The target was a type II toxin-antitoxin system HicA family toxin from Mucilaginibacter.

Target sequence, possibly a single domain of the protein: MLTLTTHTLEKLEMLLKTSGYRVRYEKGNFKTGACLLQSSKMIVVNKFSNLESRIQSLVELLRELEIDHKQLDEKQIAFLHQLKQTNLQL

Starting nanobody, numbered sequentially along the chain: QVQLQESGGGLVQAGGSLRLSCAASGRTSSILLMGWFRKAPGKEREFVAAIFEDSGGTYYADSVKGRFAFSRDNAKNTVYLQMNSLKPEDTAVYYCVALAASPLRYNRLDRADYWGQGTQVTVSS

Folding the sequences together gives this model.
């Protein structure tokens, strides 16, 4: 069960950062919460999106990415598995 | 439909400069961001640079940061990639790309909707 809180967003950002991704916030007209610049491992999040949209965007992105577990601790690995098994209510 | 036409490629010695141009035509109002990718023989396609159309924010691959500058000429509906201090490793076909806004929760520039034909950049040692 995934709560839609700032703590959850911080955990998602940390999981991405530990996996070698950089997370940046950008003002823009894009309707979605995130854009992946794949080969640079850079994720640009829409600065105008709300907390729930940011969480949902990063969860969907993490489900698609092939994350290397070598750098992750046990709590982060468990969190990643939770994300891949959880359906978010929209 | 959006069509992209690159120009400005060529042969240059290491340490030299080139400026690539990408002219966009068609229904360009839906474009979220534009970018450049490059493909060298035996390598996977590589992100080079992106510019977000609304904010003008620019982003670069680490391998080109500080050497390449991405800019836009709104009057000509054209973006430019100024490539300075070129190295043999920069040899590749450079593709202009445009990503339209999508209802998906995230977008990927490597899955951009529109790709140019490519322009060859060759950097001799």
């Amino acid at each position: 069960m995934l709560t839609l809180t700032t703590h959850t967003l911080e955990k998602l950002e940390m999981l991405l950062k530990t996996s070698g991704y950089r997370v940046r916030y950008e003002k823009g007209n894009f309707k979605t919460g995130a854009c992946l610049l794949q080969s640079s491992k850079m994720i640009v999040v829409n600065k105008f999106s709300n907390l729930e949209s940011r969480i949902q965007s990063l969860v969907e992105l993490l489900r698609e990415l092939e994350i290397d577990h070598k750098q992750l601790d046990e709590k982060q690995i468990a969190f990643l598995h939770q994300l891949k098994q959880t359906n978010l209510q929209l | 439909q959006v069509q992209l036409q690159e120009s400005g490629g060529g042969l240059v010695q290491a340490g030299g400069s080139l400026r690539l141009s990408c002219a966009a035509s068609g229904r360009t109002s839906s474009i979220l961001l534009m970018g450049w990718f490059r493909k060298a023989p035996g390598k996977e396609r590589e992100f080079v640079a992106a510019i977000f159309e609304d904010s003008g924010g620019t982003y670069y691959a680490d391998s080109v940061k500080g050497r390449f500058a991405f800019s836009r000429d709104n009057a000509k509906n054209t973006v430019y990639l100024q490539m300075n201090s070129l190295k043999p490793e920069d040899t590749a076909v450079y593709y202009c790309v445009a990503l339209a806004a999508s209802p998906l929760r995230y977008n990927r520039l490597d899955r951009a909707d529109y790709w140019g034909q490519g322009t060859q950049v060759t950097v001799s040692s």

All structures and outcomes below come from computer modelling and, however plausible, have not been checked by experiment.

The first candidate changed N to Q at position 107 in the binder's CDR3, and computed binding went up. N107 had formed backbone hydrogen bonds with A34 and L36 in a target strand, bonded to T32 and rested against C35. Q107 kept only the backbone bonds, but new contacts appeared nearby: binder L32 met target G28, binder A101 met target K31, and the backbone of binder L104 bonded to target T32. The longer amide may have let the binder settle better against the target loop spanning K27 to G33. This candidate became the working design.

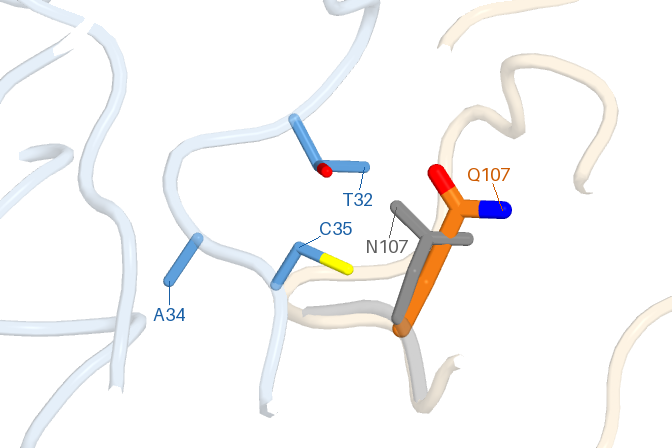
N to Q at position 107 near target T32, A34 and C35, with the old side chain in gray, the new one in orange and target residues in blue. The close-ups each come from a single predicted structure, whose polar contacts are dashed; a bond that most other predictions lack is treated as absent in the text.

Replacing L with M at position 104 in CDR3 left computed binding essentially unchanged. Both residues bonded to target T32 through their backbone, an interaction that an exchange of similarly sized hydrophobic side chains need not disturb. The working design kept L104.

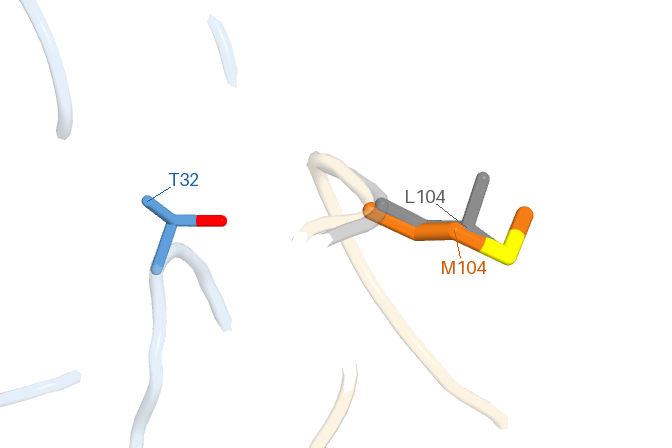
L to M at position 104, beside target T32.

The next candidate combined D to E at position 54 and Y to F at position 59, both in CDR2, with S to Y at position 102 in CDR3. The calculation strongly disfavored it and produced no reliable binding arrangement. Binder D54 had touched target G28, and S102 had only grazed target K31 and T32. Binder Y59 had lain across target R24, E26, L37, M42 and V44 and hydrogen-bonded to E26, which phenylalanine, lacking the hydroxyl, cannot do. That was one possible cost, but the three mutations could not be judged separately, and all were dropped.

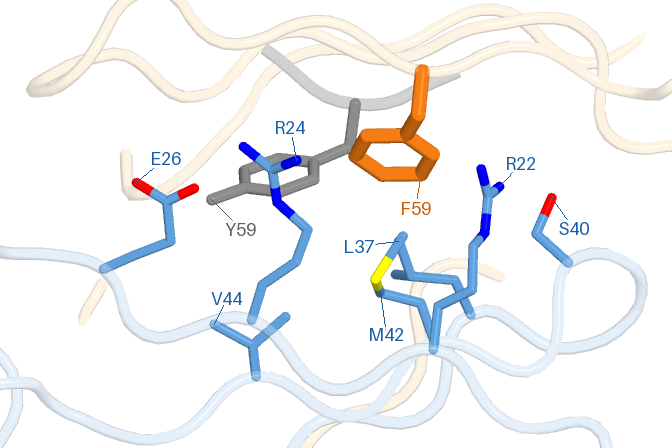
Y to F at position 59, among target R22, R24, E26, L37, S40, M42 and V44.

With S to R at position 102 alone, computed binding stayed about level. The arginine's backbone bonded to target T32, binder Q107 also reached T32, and binder L104 gained a backbone bond with target G33. In exchange, L104 lost its bond to T32 and binder A101 left target K31. The gains and losses apparently balanced, and the working design retained serine.

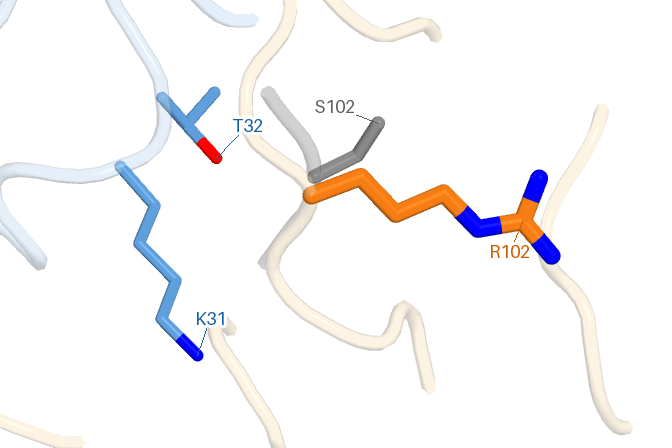
S to R at position 102, next to target K31 and T32.

Three CDR3 mutations were then made together: A to N at position 101, R to S at position 105 and Y to F at position 106. The calculation favored this combination. Whereas A101 had simply touched target K31, N101 lay against F30 and K31 and hydrogen-bonded to the backbone of N29 and K31. A small amide is well suited to the exposed peptide groups of such a loop. Binder S105 gave up the arginine's contacts with target Q56 and its salt bridge to E60, but it hydrogen-bonded to E60, kept the backbone bond to S57 and added one with A34. Binder F106 lost the tyrosine's bond to target E64 while remaining seated against A34, E60, L61 and E64, where strand meets helix.

Elsewhere, binder F52 reached target C35, and the backbone of binder S102 bonded to target T32 in place of L104's. Binder L32 moved away from target G28 and N29. No single mutation could be credited, and all three entered the working design.

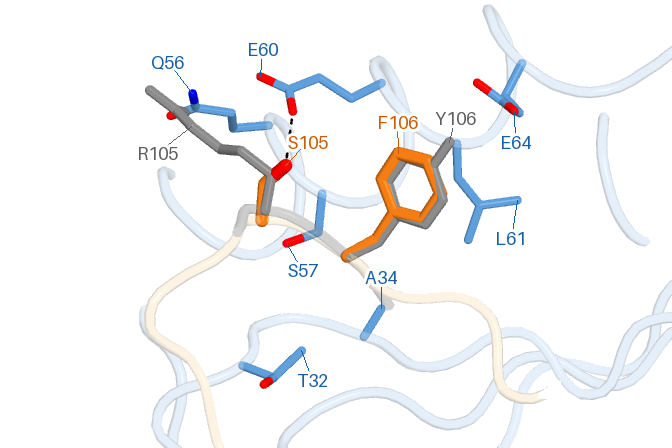
R to S at position 105 and Y to F at position 106, with target T32, A34, Q56, S57, E60, L61 and E64.

Computed binding went down when L was changed to S at position 104. The serine kept the backbone bond with target G33 and added one to T32. However, binder S102 lost a bond to T32, S105 lost its bond to target E60, and F52 parted from target C35. Since methionine had been tolerated earlier, a bulky hydrophobic side chain here may have helped to hold CDR3 in shape. L104 stayed.

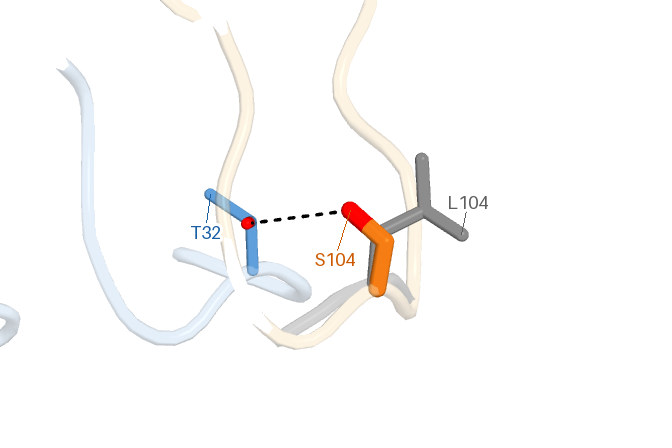
L to S at position 104, near target T32.

Lengthening N to Q at position 101 was disfavored by the calculation. Q101 still touched target F30 and bonded to the K31 backbone, but it no longer reached the N29 backbone or rested against K31. Binder F52 also lost target C35 and L104 lost target G33, although binder R108 gained a bond to target Q38. The extra methylene probably carried the amide beyond its best position on the loop, so the working design kept asparagine.

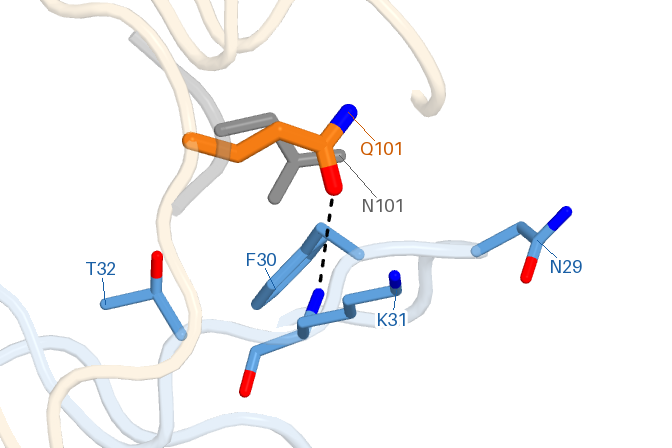
N to Q at position 101, facing target N29, F30, K31 and T32.

A mutation in CDR1, L to K at position 33, sent computed binding sharply down, and the model could no longer place the binder with confidence. L33 had only brushed target C35 and L37, so lost contacts explained little. A charge may have been hard to accommodate beside those nonpolar residues, or the leucine may have supported the binder's own loops. Lysine was not adopted.

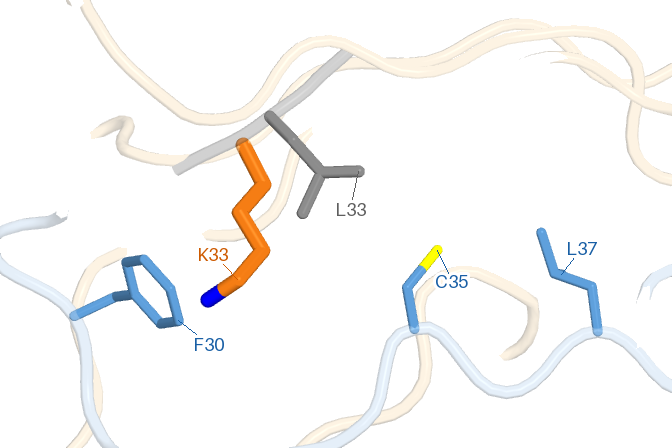
L to K at position 33, near target F30, C35 and L37.

The calculation also weighed heavily against S to L at position 102. The serine's backbone bonds to target T32 vanished, and the leucine lay against target G33 and V44 in a shifted complex. Binder L32 now met target E26 and V44, F52 left target F30, and framework residue F47 traded target S39 and S40 for Q38. Size alone was an unlikely cause, because arginine had been tolerated here. More plausibly, the hydrophobic side chain drew the loop toward a nonpolar patch and out of register. The mutation was discarded.

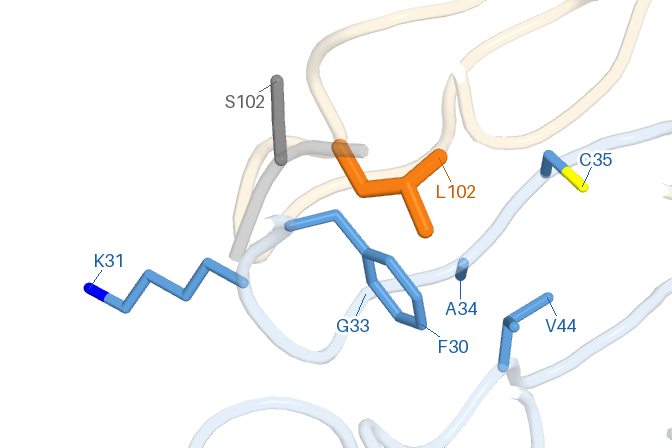
S to L at position 102, with the old binder laid onto the new pose and target F30, K31, G33, A34, C35 and V44 drawn.

Another candidate carried G to L at position 57 and Y to H at position 59 in CDR2, along with R to H at position 111 in CDR3. Its computed binding fell. Binder L57 pressed against target E26, which the glycine had scarcely reached. Binder H59 kept target L37 and M42 and bonded to S40, but gave up R24, E26 and V44. Binder H111 made no lasting contact, whereas the arginine had formed a salt bridge with target E64. In addition, binder F52 and S55 both lost target E26, and F52 lost C35. Weaker engagement of the two target glutamates was a likely cost, though it could not be assigned to one mutation. None was kept.

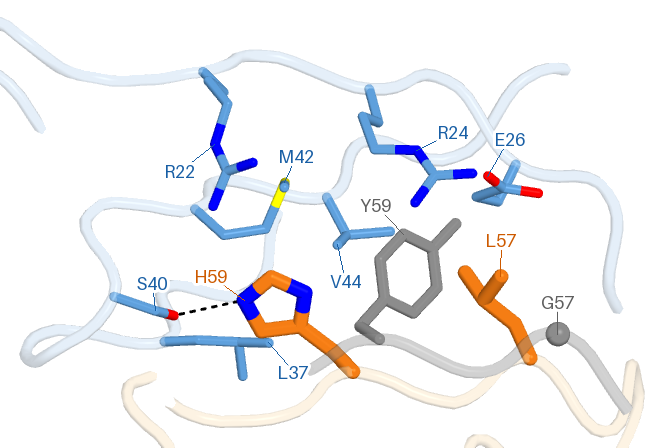
Y to H at position 59 and G to L at position 57, with target R22, R24, E26, L37, S40, M42 and V44.

Shortening L to V at position 32 in CDR1 lowered computed binding. Valine still touched target F30, but binder F52 lost target C35 and binder L104 lost its backbone bond with target G33. The leucine's longer reach may have helped to position the neighboring loops, and it remained in the working design.

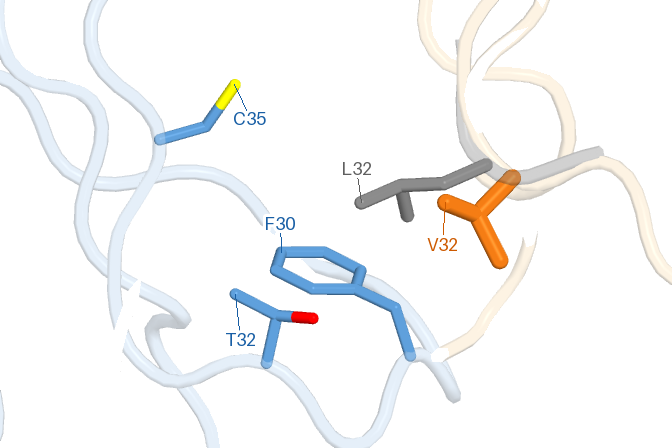
L to V at position 32, near target F30, T32 and C35.

Aromatic residues were next introduced at three sites: S to Y at position 55, S to Y at position 102 and R to F at position 108. The set was strongly disfavored by the calculation, which found no dependable pose. Binder S55 had bonded to target E26 and touched K27, and S102 had bonded through its backbone to target T32. Binder R108 had lain along target L36 and formed a salt bridge with E64. Crowding and the loss of that positive charge were both possible causes, and the working design was left as it was.

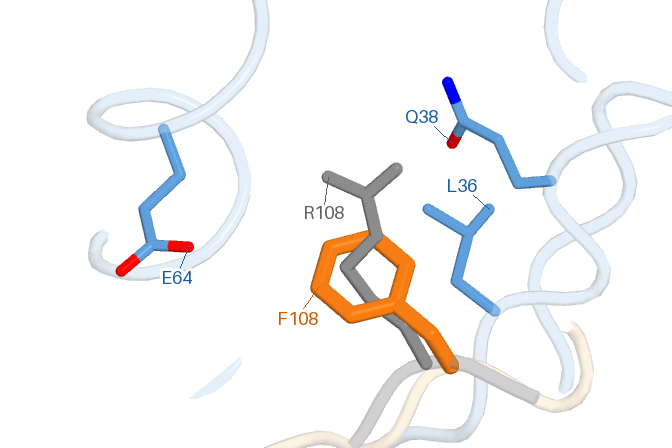
R to F at position 108, beside target L36, Q38 and E64.

Computed binding likewise dropped steeply for L to T at position 32, D to T at position 54 and R to G at position 108, again without a trustworthy complex. These mutations replaced the binder side chains that had met target F30, touched G28 and bonded to the N29 backbone, and paired with E64, respectively. Glycine could also have loosened CDR3. The individual effects were unresolved, and all three were set aside.

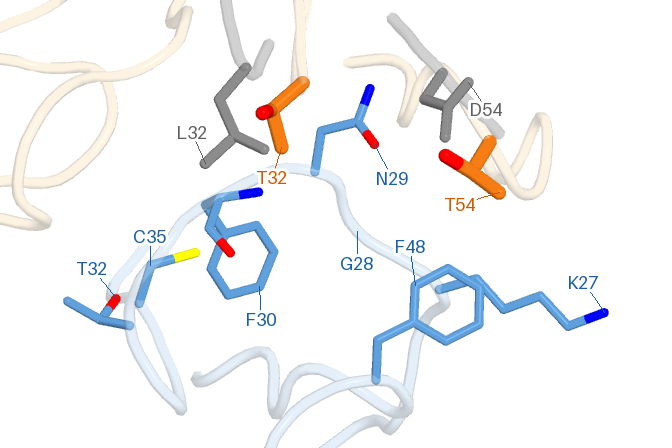
L to T at position 32 and D to T at position 54, with target K27, G28, N29, F30, T32, C35 and F48.

On its own, Y to D at position 59 caused a large fall in computed binding and left the binder's placement uncertain. Aspartate could not cover target L37, M42 and V44 as the ring had, and it put a negative charge where the hydroxyl had bonded to target E26. Lost packing and charge repulsion were both reasonable explanations. Y59 was retained.

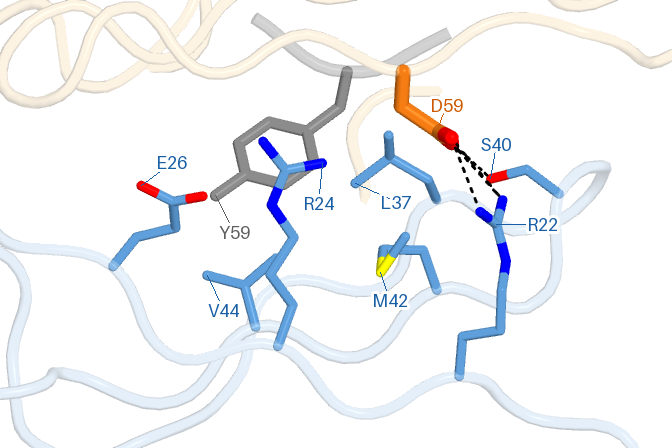
Y to D at position 59, among target R22, R24, E26, L37, S40, M42 and V44.

The single mutation R to Y at position 108 was heavily disfavored as well. Tyrosine still lay against target L36, but offered E64 a neutral hydrogen bond in place of a salt bridge. Binder D110 gained bonds to target Q38 and S39, while binder Y59 lost its packing against target E26 and L37. The result suggested that the positive charge mattered, in keeping with the candidates that had carried phenylalanine or glycine here. Arginine stayed.

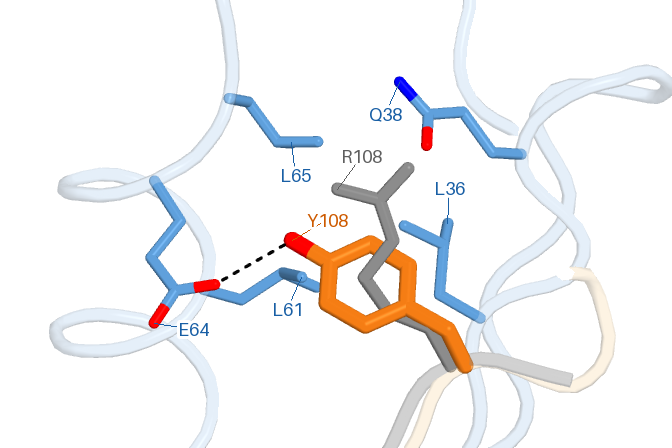
R to Y at position 108, near target L36, Q38, L61, E64 and L65.

Changing Q to W at position 107 brought computed binding far down. The tryptophan preserved the backbone bonds with target A34 and L36 and spread over F30, K31, G33, A34 and C35. Yet the glutamine's hydrogen bond to target T32 was gone, binder N101 lost the target N29 backbone, F52 lost target C35, and Y59 no longer rested against target E26. New contacts from binder D54 to target N29 and from R108 to target Q38 did not compensate. The large ring seemed to gain its contacts by displacing its neighbors, and it was not carried forward.

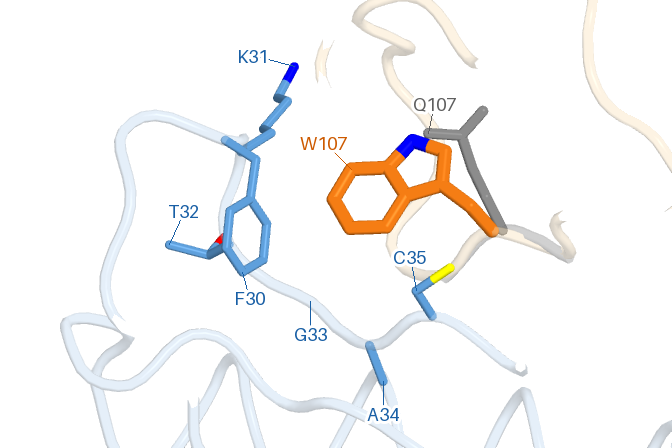
Q to W at position 107, with target F30, K31, T32, G33, A34 and C35.

For P to V at position 103 in CDR3, the decline in computed binding was also large. Proline had only skimmed target K31, and valine made no persistent contact. Binder F47 gained a contact with target S39 and F52 lost target C35, changes too modest to explain the result. Proline restricts the backbone and may have fixed the turn that presented the surrounding residues. It was kept.

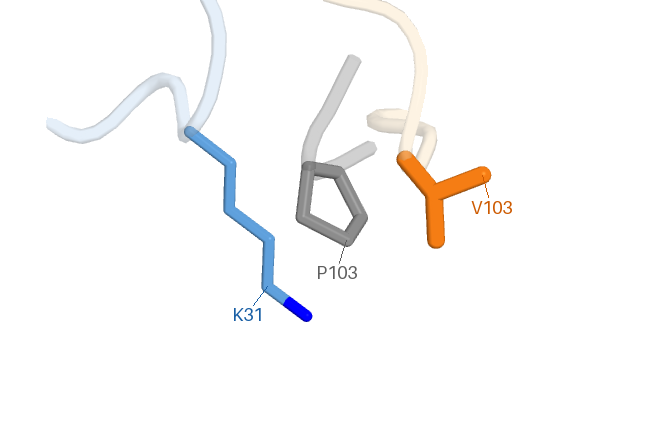
P to V at position 103, near target K31.

The mutation S to R at position 102 was then repeated, now alongside N101, S105 and F106, and computed binding went up. Arginine made the same backbone bonds to target T32 as serine had, so the contacts did not account for the gain. Its neutral result in the earlier setting suggested that its value depended on the surrounding loop. R102 joined the working design.

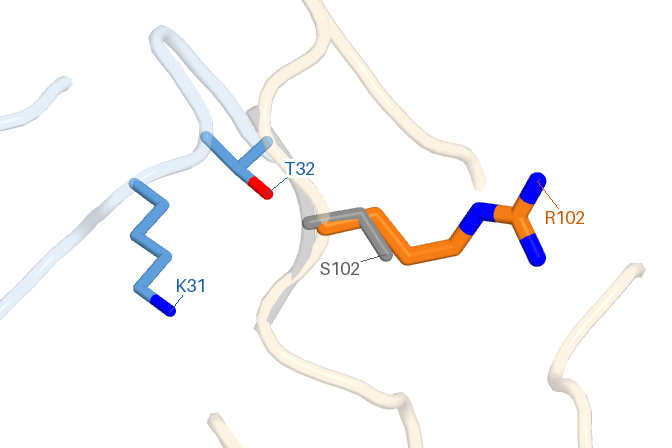
S to R at position 102, beside target K31 and T32.

That candidate was the best overall, with a confidently modelled interface and predicted binding far above that of the starting nanobody. It carried five mutations, all in CDR3: N101, R102, S105, F106 and Q107.

Final sequence: QVQLQESGGGLVQAGGSLRLSCAASGRTSSILLMGWFRKAPGKEREFVAAIFEDSGGTYYADSVKGRFAFSRDNAKNTVYLQMNSLKPEDTAVYYCVALANRPLSFQRLDRADYWGQGTQVTVSS

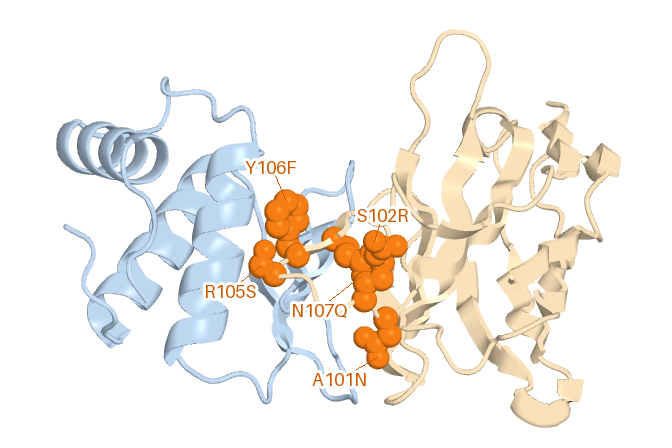
The whole final complex, with the target in pale blue, the binder in pale orange and the side chains that differ from the start as orange spheres.

Taken together, the predictions favored a binder whose CDR3 backbone paired with the target from T32 to L36, through positions 102, 104, 105, 107 and 109. They preferred asparagine at 101 for the target's loop backbone, arginine at 102 once its neighbors had changed, proline at 103, a bulky hydrophobic residue at 104 and glutamine at 107. Against the target helix, they favored serine at 105 and phenylalanine at 106, tested only together with N101, and a positive charge at 108 facing E64, which binder R111 also engaged.

Outside CDR3, the favored design kept leucines at 32 and 33, F52 against target F30, C35 and V44, and D54 and S55 along the target's E26 to N29 stretch. Tyrosine at 59 covered a hydrophobic patch while bonding to target E26. Framework residues F47, at target L37, S39 and S40, and D62, paired with target R22, completed the interface but were never varied. The calculation disfavored new charges such as lysine at 33 or aspartate at 59, shorter side chains at 32 and 104, a longer amide at 101, leucine at 102, tryptophan at 107, and the loss of P103 or R108. Extra contacts at one position did not raise computed binding when they came at the expense of the surrounding interface.